Client: My starting design is an antibody Fv against a glyoxalase from Actinomycetes.

Target: MSTTRLRQITHSAATTFSSSTDLTGALIRAAIAHGEHEKRIGAEDPNWPHWYAAYMVAEQAGTELPV

Starting design: VH: EVQLVESGGGLVQPGGSLRLSCAASGFTFSNNDMNWVRQAPGKGLEWVGEIETKFLSYTTHYAESVKGRFTISRDDSKNSLYLQMNSLKTEDTAVYYCARLRPPLFGPRWLYGKHAPWGQGTTVTVSS VL: DIVMTQTPLSLSVTPGQPASISCKSSQSLDLYGELDLLNWVLQKPGQSPQRLIYEASKRSSGVPDRFSGSGSGTDFTLKISRVEAEDVGVYYCMQTYSNITFGQGTKLEIK

Co-folded model of the target and the binder:
Amino acid sequence: MSTTRLRQITHSAATTFSSSTDLTGALIRAAIAHGEHEKRIGAEDPNWPHWYAAYMVAEQAGTELPV
Amino acid sequence: EVQLVESGGGLVQPGGSLRLSCAASGFTFSNNDMNWVRQAPGKGLEWVGEIETKFLSYTTHYAESVKGRFTISRDDSKNSLYLQMNSLKTEDTAVYYCARLRPPLFGPRWLYGKHAPWGQGTTVTVSS
Amino acid sequence: DIVMTQTPLSLSVTPGQPASISCKSSQSLDLYGELDLLNWVLQKPGQSPQRLIYEASKRSSGVPDRFSGSGSGTDFTLKISRVEAEDVGVYYCMQTYSNITFGQGTKLEIK
């Protein structure tokens, strides 16, 4: 792997939002998905802030969503 | 077990006052907006008002029919919700319920989907 | 305040037959295109109200799967695929978008 490719990987697009409305929509989608995660584990998950963040980053990047 | 238990209902004359209480258990009371709902004899459900959490500075909202006469308060250390009713009218005659009606939008939501408690109600009769 | 309008106000159903109740709101209950903040509540005779459906289509725990909610925006429907004797009572739609309001109620009876 070339040094240029490694820099591109480490400099991949930051997660950004165009408006408060856009960010709010992403938060709601993460919350809905996290509710399904809690159903699967059968318990409340106090790690929800990190879980939401991971979901929102993956969603914007088009990568595999957390479950 | 999630429970809401109302108390303080009774017979009162028009112009009088009454204070209702609601004891909560089995869930994190302080994380939830709390509501009063009433039902006049033979009638449907009518929202009375809501008090928000400490995070939202305990802001209150009221139905127009009770605004200025009724005051909602809470004591998170006692898991208790209160309704102070002043200047009572005959049309305030109803069964009064406390309820958790508005879900937390963010954070753990599994218990909200599992339990949606209403109390058993307490009867207020305003009559001469 | 958001006005909630239910139809019909009364429904008489033979056991085993389906039932359908409509609820219309005077403004959209859509939250950012992601949720609809509409609930269905049942009050059985002599009992306190109980939530059946939240967020338009999600069943509360312990609610039989013969109950289903659908709709979005301003138009919502509660369906019971096969009515049973225990389903008698008054059904209310309730919005949690703003200051909470209820529909007028639909009384379901067995004939």

How does it sit?

Consultant: All structures and outcomes here come from computation, with nothing measured experimentally. HC and LC mark the binder's heavy and light chains, each numbered sequentially. In CDR-H3, HC Phe106 through Leu111 lie across the target's helices and its loop around Glu44. CDR-L1 gathers around target Ile28, with LC Glu34 forming a salt bridge to target Arg29. Each mutant is built on and compared with the best design so far, the template.

Client: HC Phe106 touches target Leu27, Ile28, Ala31 and Tyr52, and the HC Gly107 backbone hydrogen-bonds to that tyrosine. What does HC F106I/G107S do?

Consultant: The mutant is expected to be a weaker binder. It has no reliable pose, and the two effects can't be separated.

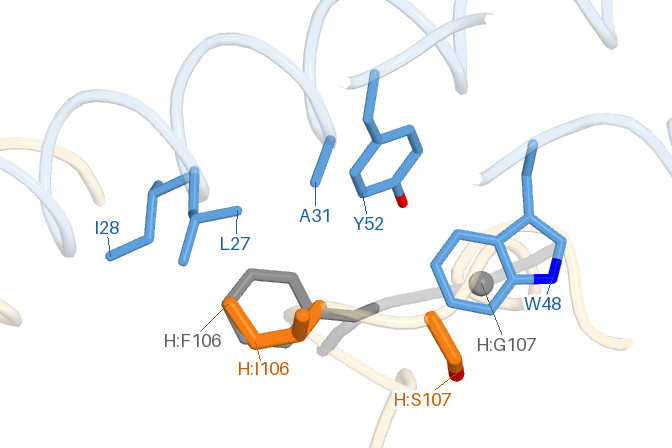
HC F106I/G107S beside target Leu27, Ile28, Ala31, Trp48 and Tyr52, with old side chains gray, new ones orange and target residues blue. These views use one predicted model apiece and draw its polar contacts as dashes; the description keeps to bonds found in a majority of the models.

Client: And HC G107S alone, at that backbone bond to target Tyr52?

Consultant: The modelled interaction gets weaker. Placement is again uncertain, but the loop may need glycine's small size or backbone freedom.

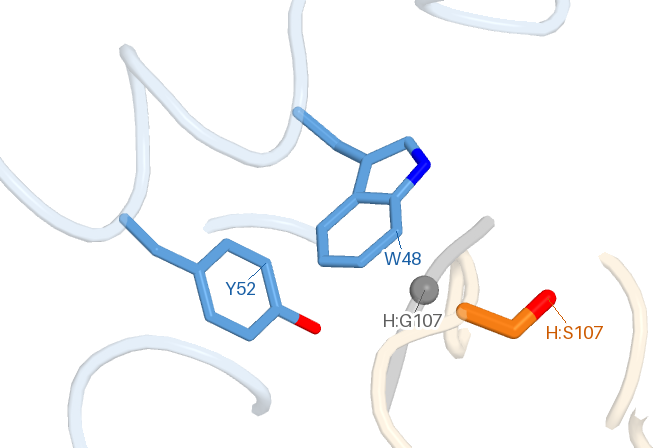
HC G107S near target Trp48 and Tyr52.

Client: LC Leu35 rests against target Ile28 and Ile32. What about LC L35M?

Consultant: Predicted binding is about the same, so the template stays. Methionine keeps only target Ile32, suggesting the other contact is dispensable here.

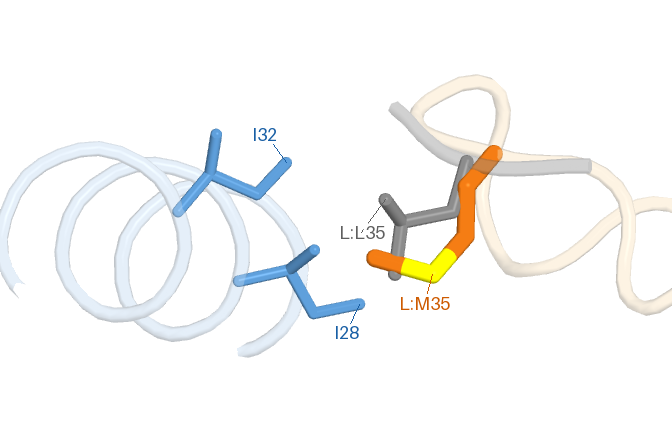
LC L35M with target Ile28 and Ile32.

Client: HC Trp110 covers target Glu38, Lys39, Gly42 and Ala43, with a backbone hydrogen bond to Glu38. How does HC W110Y fare?

Consultant: It is more likely to bind, by the model, and becomes the template. Tyrosine retains those contacts and adds target Glu44, so the smaller ring may fit this loop better.

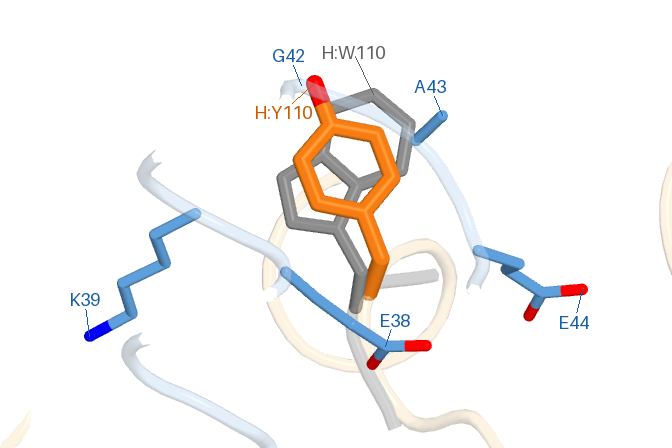
HC W110Y among target Glu38, Lys39, Gly42, Ala43 and Glu44.

Client: HC Pro108 meets target Glu44 and Trp48, while LC Tyr32 meets target Thr21, Thr24 and Ile28. What happens with HC P108G/LC Y32G?

Consultant: A weaker binder is expected, with no dependable pose. Two glycines remove packing surface and may loosen the loops, though either edit could be responsible.

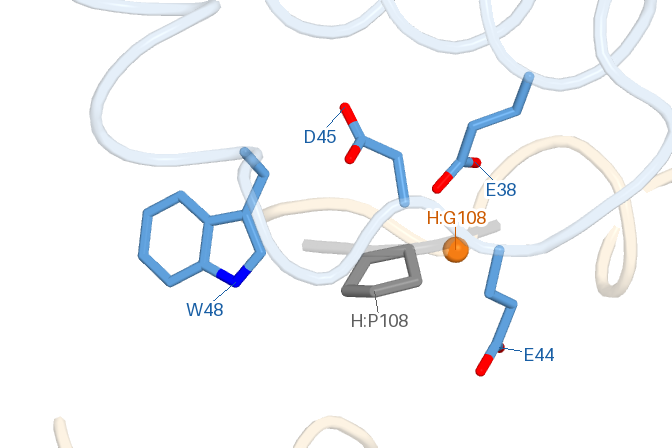
HC P108G near target Glu38, Glu44, Asp45 and Trp48.

Client: Neither HC Leu56 nor HC Gly113 consistently touches the target. What about HC L56F/G113Y?

Consultant: The modelled interaction gets stronger, and both edits carry forward. HC Tyr113 lies against target Gly35 and Lys39, while HC Phe56, in CDR-H2, makes no lasting contact. The tyrosine is the likelier contributor, but this pair doesn't isolate it.

Nearby, HC Leu105 gains target Ile28 and a backbone hydrogen bond to target Tyr52, and HC Arg109 reaches target Ala31. HC Phe106 lets go of target Ile28, Ala31 and Tyr52.

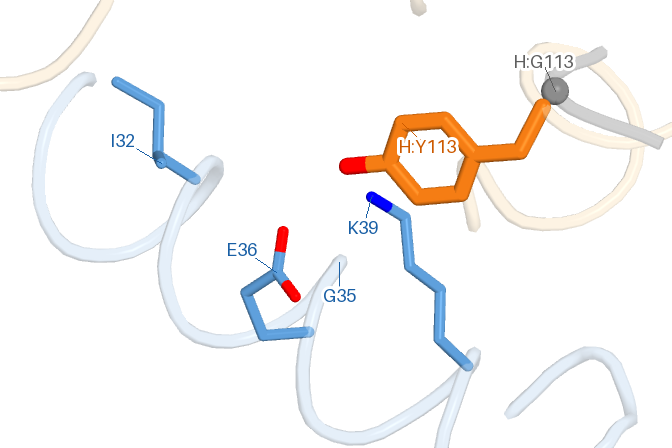
HC G113Y beside target Ile32, Gly35, Glu36 and Lys39.

Client: HC Leu111 leans on target Glu44. What does HC L111D do?

Consultant: This is expected to be a much weaker binder. Aspartate scarcely reaches target Glu44, probably because it is shorter and the two negative charges repel.

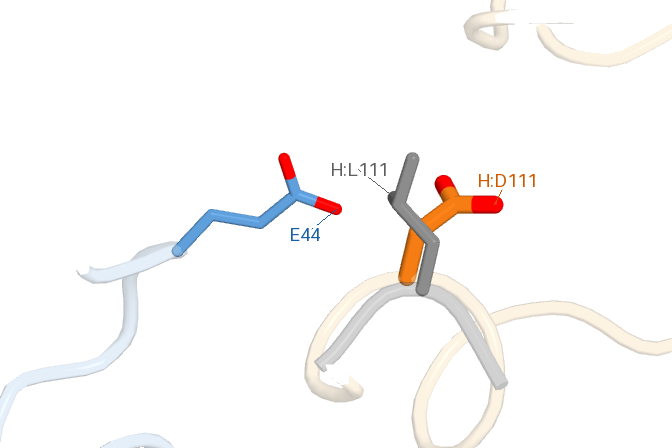
HC L111D next to target Glu44.

Client: And LC L31F, where the leucine contacts target Ile28?

Consultant: The modelled interaction is essentially unchanged, and leucine stays. Phenylalanine touches the same residue. HC Leu105 and Arg109 lose their recently gained contacts as others form, suggesting CDR-H3 has comparable alternative arrangements.

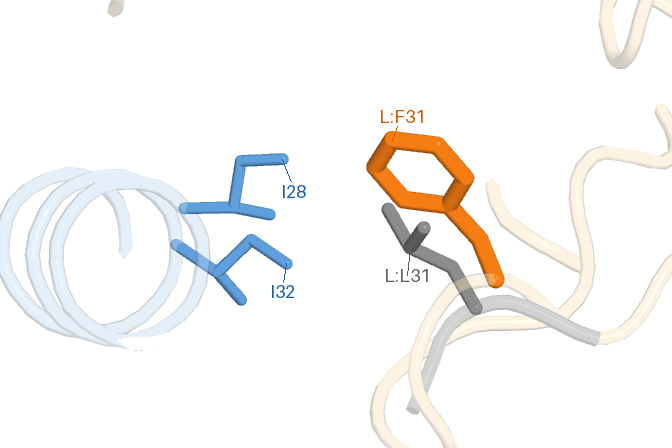
LC L31F with target Ile28 and Ile32.

Client: HC Tyr113 sits on target Gly35 and Lys39. How about HC Y113T?

Consultant: By the model, it is less likely to bind. Threonine loses target Gly35 and only grazes Lys39, apparently lacking the ring's reach.

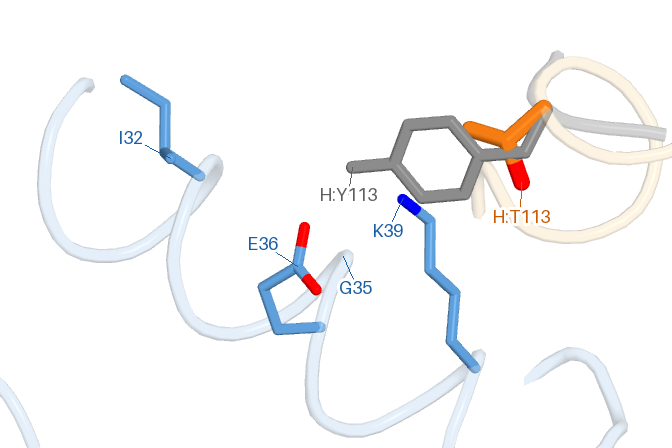
HC Y113T near target Ile32, Gly35, Glu36 and Lys39.

Client: HC Arg109 touches target Ala31 and Gly35, HC Tyr110 covers the patch from target Glu38 to Glu44, and both backbones bond to Glu38. What of HC R109L/Y110N?

Consultant: The modelled interaction gets far weaker, and no trustworthy pose emerges. Losing the charge, the ring or both could account for it.

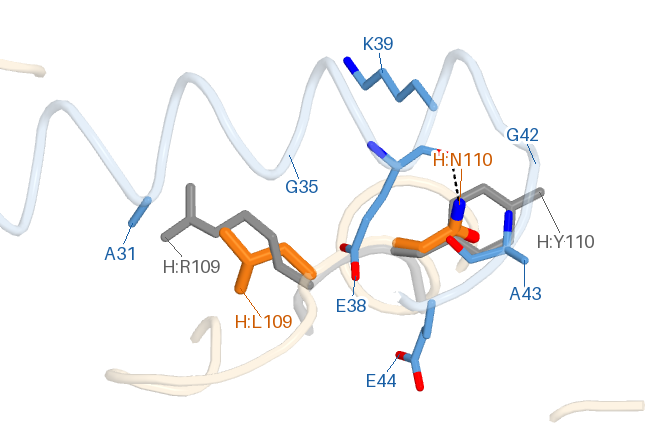
HC R109L/Y110N with target Ala31, Gly35, Glu38, Lys39 and Glu44.

Client: What if HC Y113S replaces the ring lying on target Gly35 and Lys39?

Consultant: That mutant is expected to be a weaker binder. Like threonine, serine merely brushes target Lys39. Both results suggest that a large side chain helps cover the helix surface left open by target Gly35.

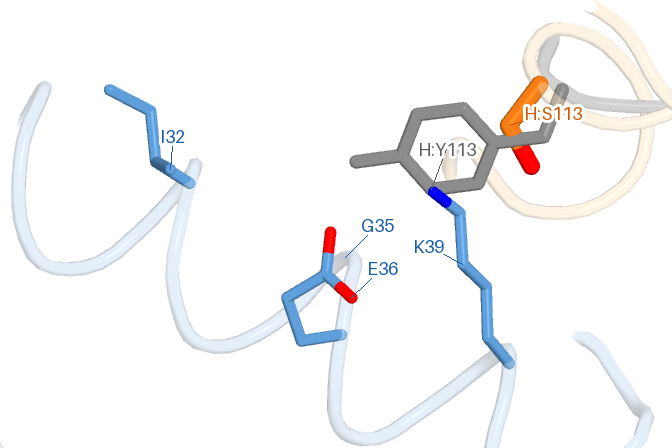
HC Y113S beside target Ile32, Gly35, Glu36 and Lys39.

Client: And HC R109Y, changing the arginine that meets target Ala31, Gly35 and Glu38?

Consultant: It is much less likely to bind, by the model. Tyrosine keeps target Gly35 and the backbone bond to Glu38 but loses Ala31, and HC Tyr113 slips off target Gly35. Those shifts hardly explain so large a drop. Arginine's charge may suit the acidic surroundings, although no salt bridge is seen.

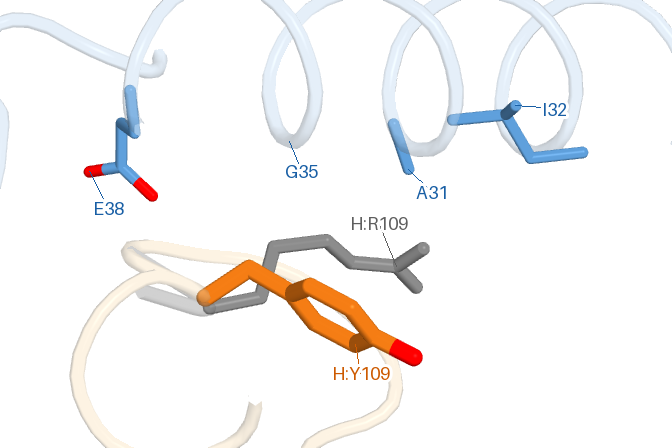
HC R109Y among target Ala31, Ile32, Gly35 and Glu38.

Client: In this template, LC Tyr32 touches target Gly25 and Ile28. What does LC Y32E do?

Consultant: A stronger binder is expected, and this becomes the template. Glutamate preserves both contacts and forms a salt bridge with target Arg29, the likely source of the gain.

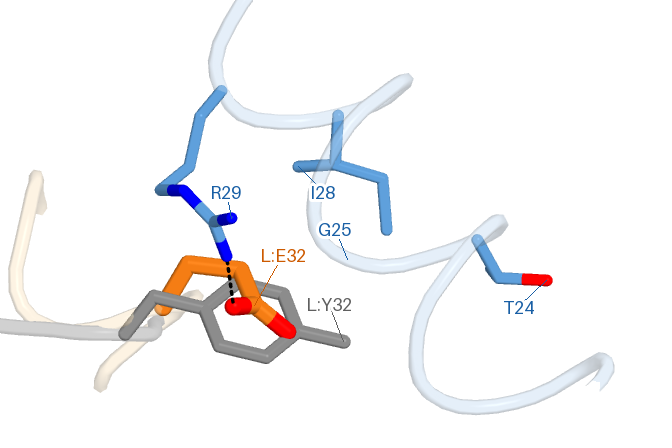
LC Y32E near target Thr24, Gly25, Ile28 and Arg29.

Client: HC Gly107 now only skims target Trp48 and Tyr52. What about HC G107K?

Consultant: The modelled interaction becomes much weaker. There is no reliable pose to inspect, but, as with serine, a side chain may crowd the site or distort the loop.

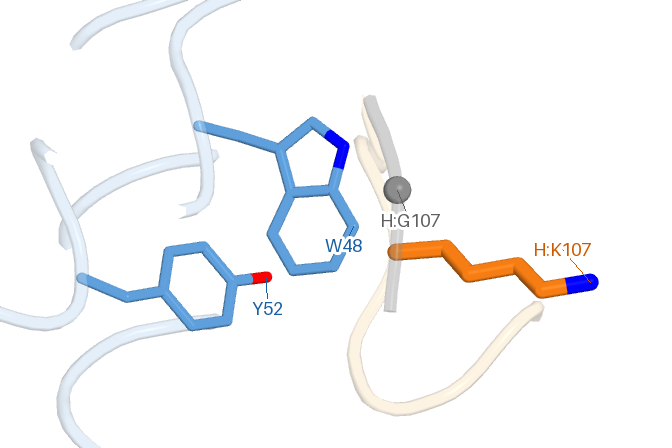
HC G107K beside target Trp48 and Tyr52.

Client: HC Tyr113 covers target Gly35 and Lys39, and LC Glu32 pairs with target Arg29. How does HC Y113K/LC E32Q fare?

Consultant: Binding is far less likely, by the model, and the pose is unresolved. Glutamine cannot form the salt bridge, and lysine may repel target Lys39, but their shares are unknown.

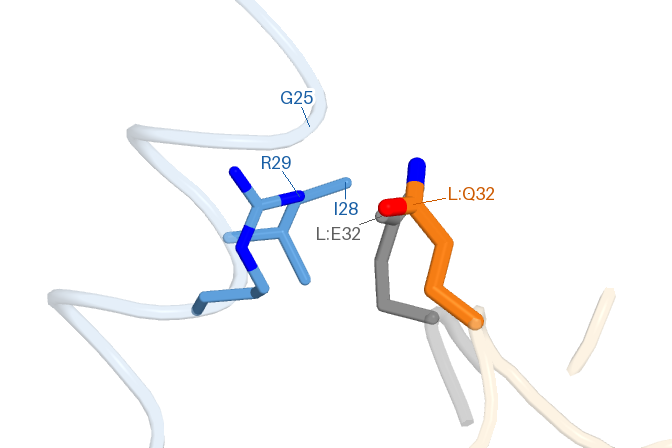
LC E32Q, laid onto the template's pose, with target Gly25, Ile28 and Arg29.

Client: HC Tyr110 still covers its patch and now also hydrogen-bonds to the backbone of target Gly42. What happens with HC Y110W?

Consultant: It is expected to be a much weaker binder. Tryptophan keeps the packing and the backbone bond to target Glu38 but loses the bond to Gly42, which points to a role for tyrosine's hydroxyl alongside its fit.

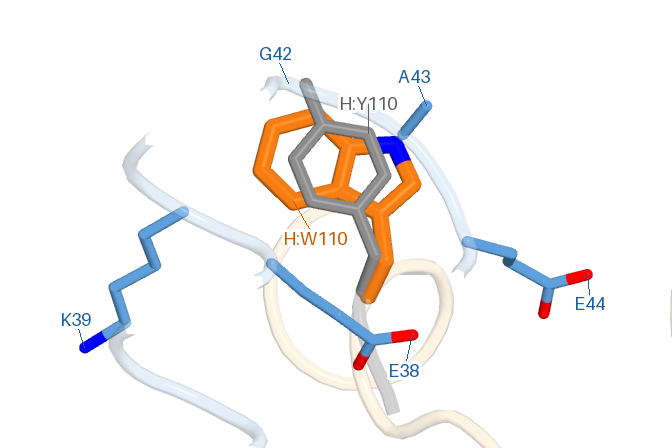
HC Y110W among target Glu38, Lys39, Gly42, Ala43 and Glu44.

Client: And HC Y110W/LC E32Y, at the residues bonded to target Gly42 and Arg29?

Consultant: The modelled interaction gets far weaker. No firm pose is available, but the result agrees with the separate comparisons at both positions.

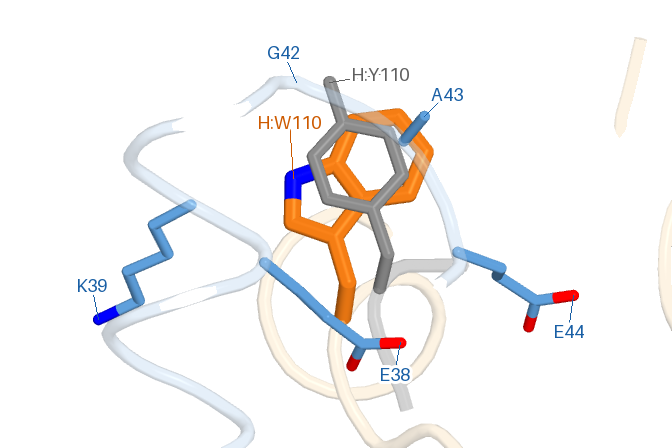
HC Y110W from this pair, with target Glu38, Lys39, Gly42, Ala43 and Glu44.

Client: Which design comes out best?

Consultant: The one carrying HC L56F/W110Y/G113Y and LC Y32E: VH: EVQLVESGGGLVQPGGSLRLSCAASGFTFSNNDMNWVRQAPGKGLEWVGEIETKFFSYTTHYAESVKGRFTISRDDSKNSLYLQMNSLKTEDTAVYYCARLRPPLFGPRYLYYKHAPWGQGTTVTVSS VL: DIVMTQTPLSLSVTPGQPASISCKSSQSLDLEGELDLLNWVLQKPGQSPQRLIYEASKRSSGVPDRFSGSGSGTDFTLKISRVEAEDVGVYYCMQTYSNITFGQGTKLEIK

It is expected to be a much stronger binder than the start, with moderate confidence in its predicted interface.

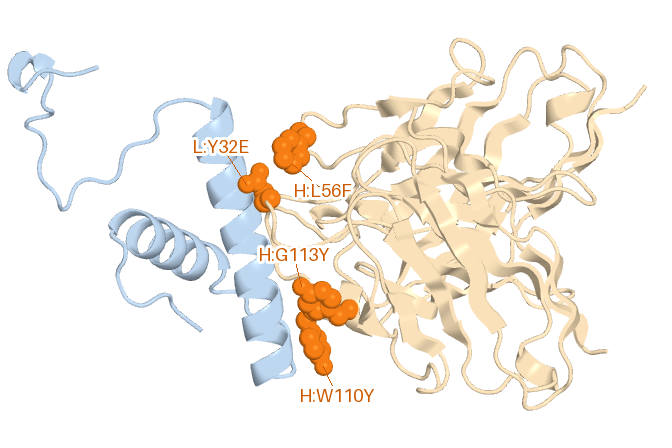
The whole final complex, with the target pale blue, the binder pale orange and side chains that differ from the start as orange spheres.

Client: So what does this target want from a binder?

Consultant: The predictions favor a CDR-H3 with HC Arg109 along the helix, HC Tyr110 bonding to target Glu38 and Gly42, HC Leu111 against target Glu44, and a large ring at HC 113 over target Gly35 and Lys39. They favor glycine at HC 107, while nonpolar HC Leu105, Phe106 and Pro108 cover the patch around target Leu27, Ile28 and Trp48. HC Phe56 has no demonstrated role.

In CDR-L1, they favor an acid at LC 32 facing target Arg29. LC 31 and 35, near target Ile28 and Ile32, tolerate the hydrophobic swaps tried. LC Glu55 and Lys58 sit near like charges, target Glu36 and Lys39 respectively, a possible but untested liability.

The predictions argue against serine or lysine at HC 107, tyrosine at HC 109, tryptophan at HC 110, an acid at HC 111 and small polar residues at HC 113.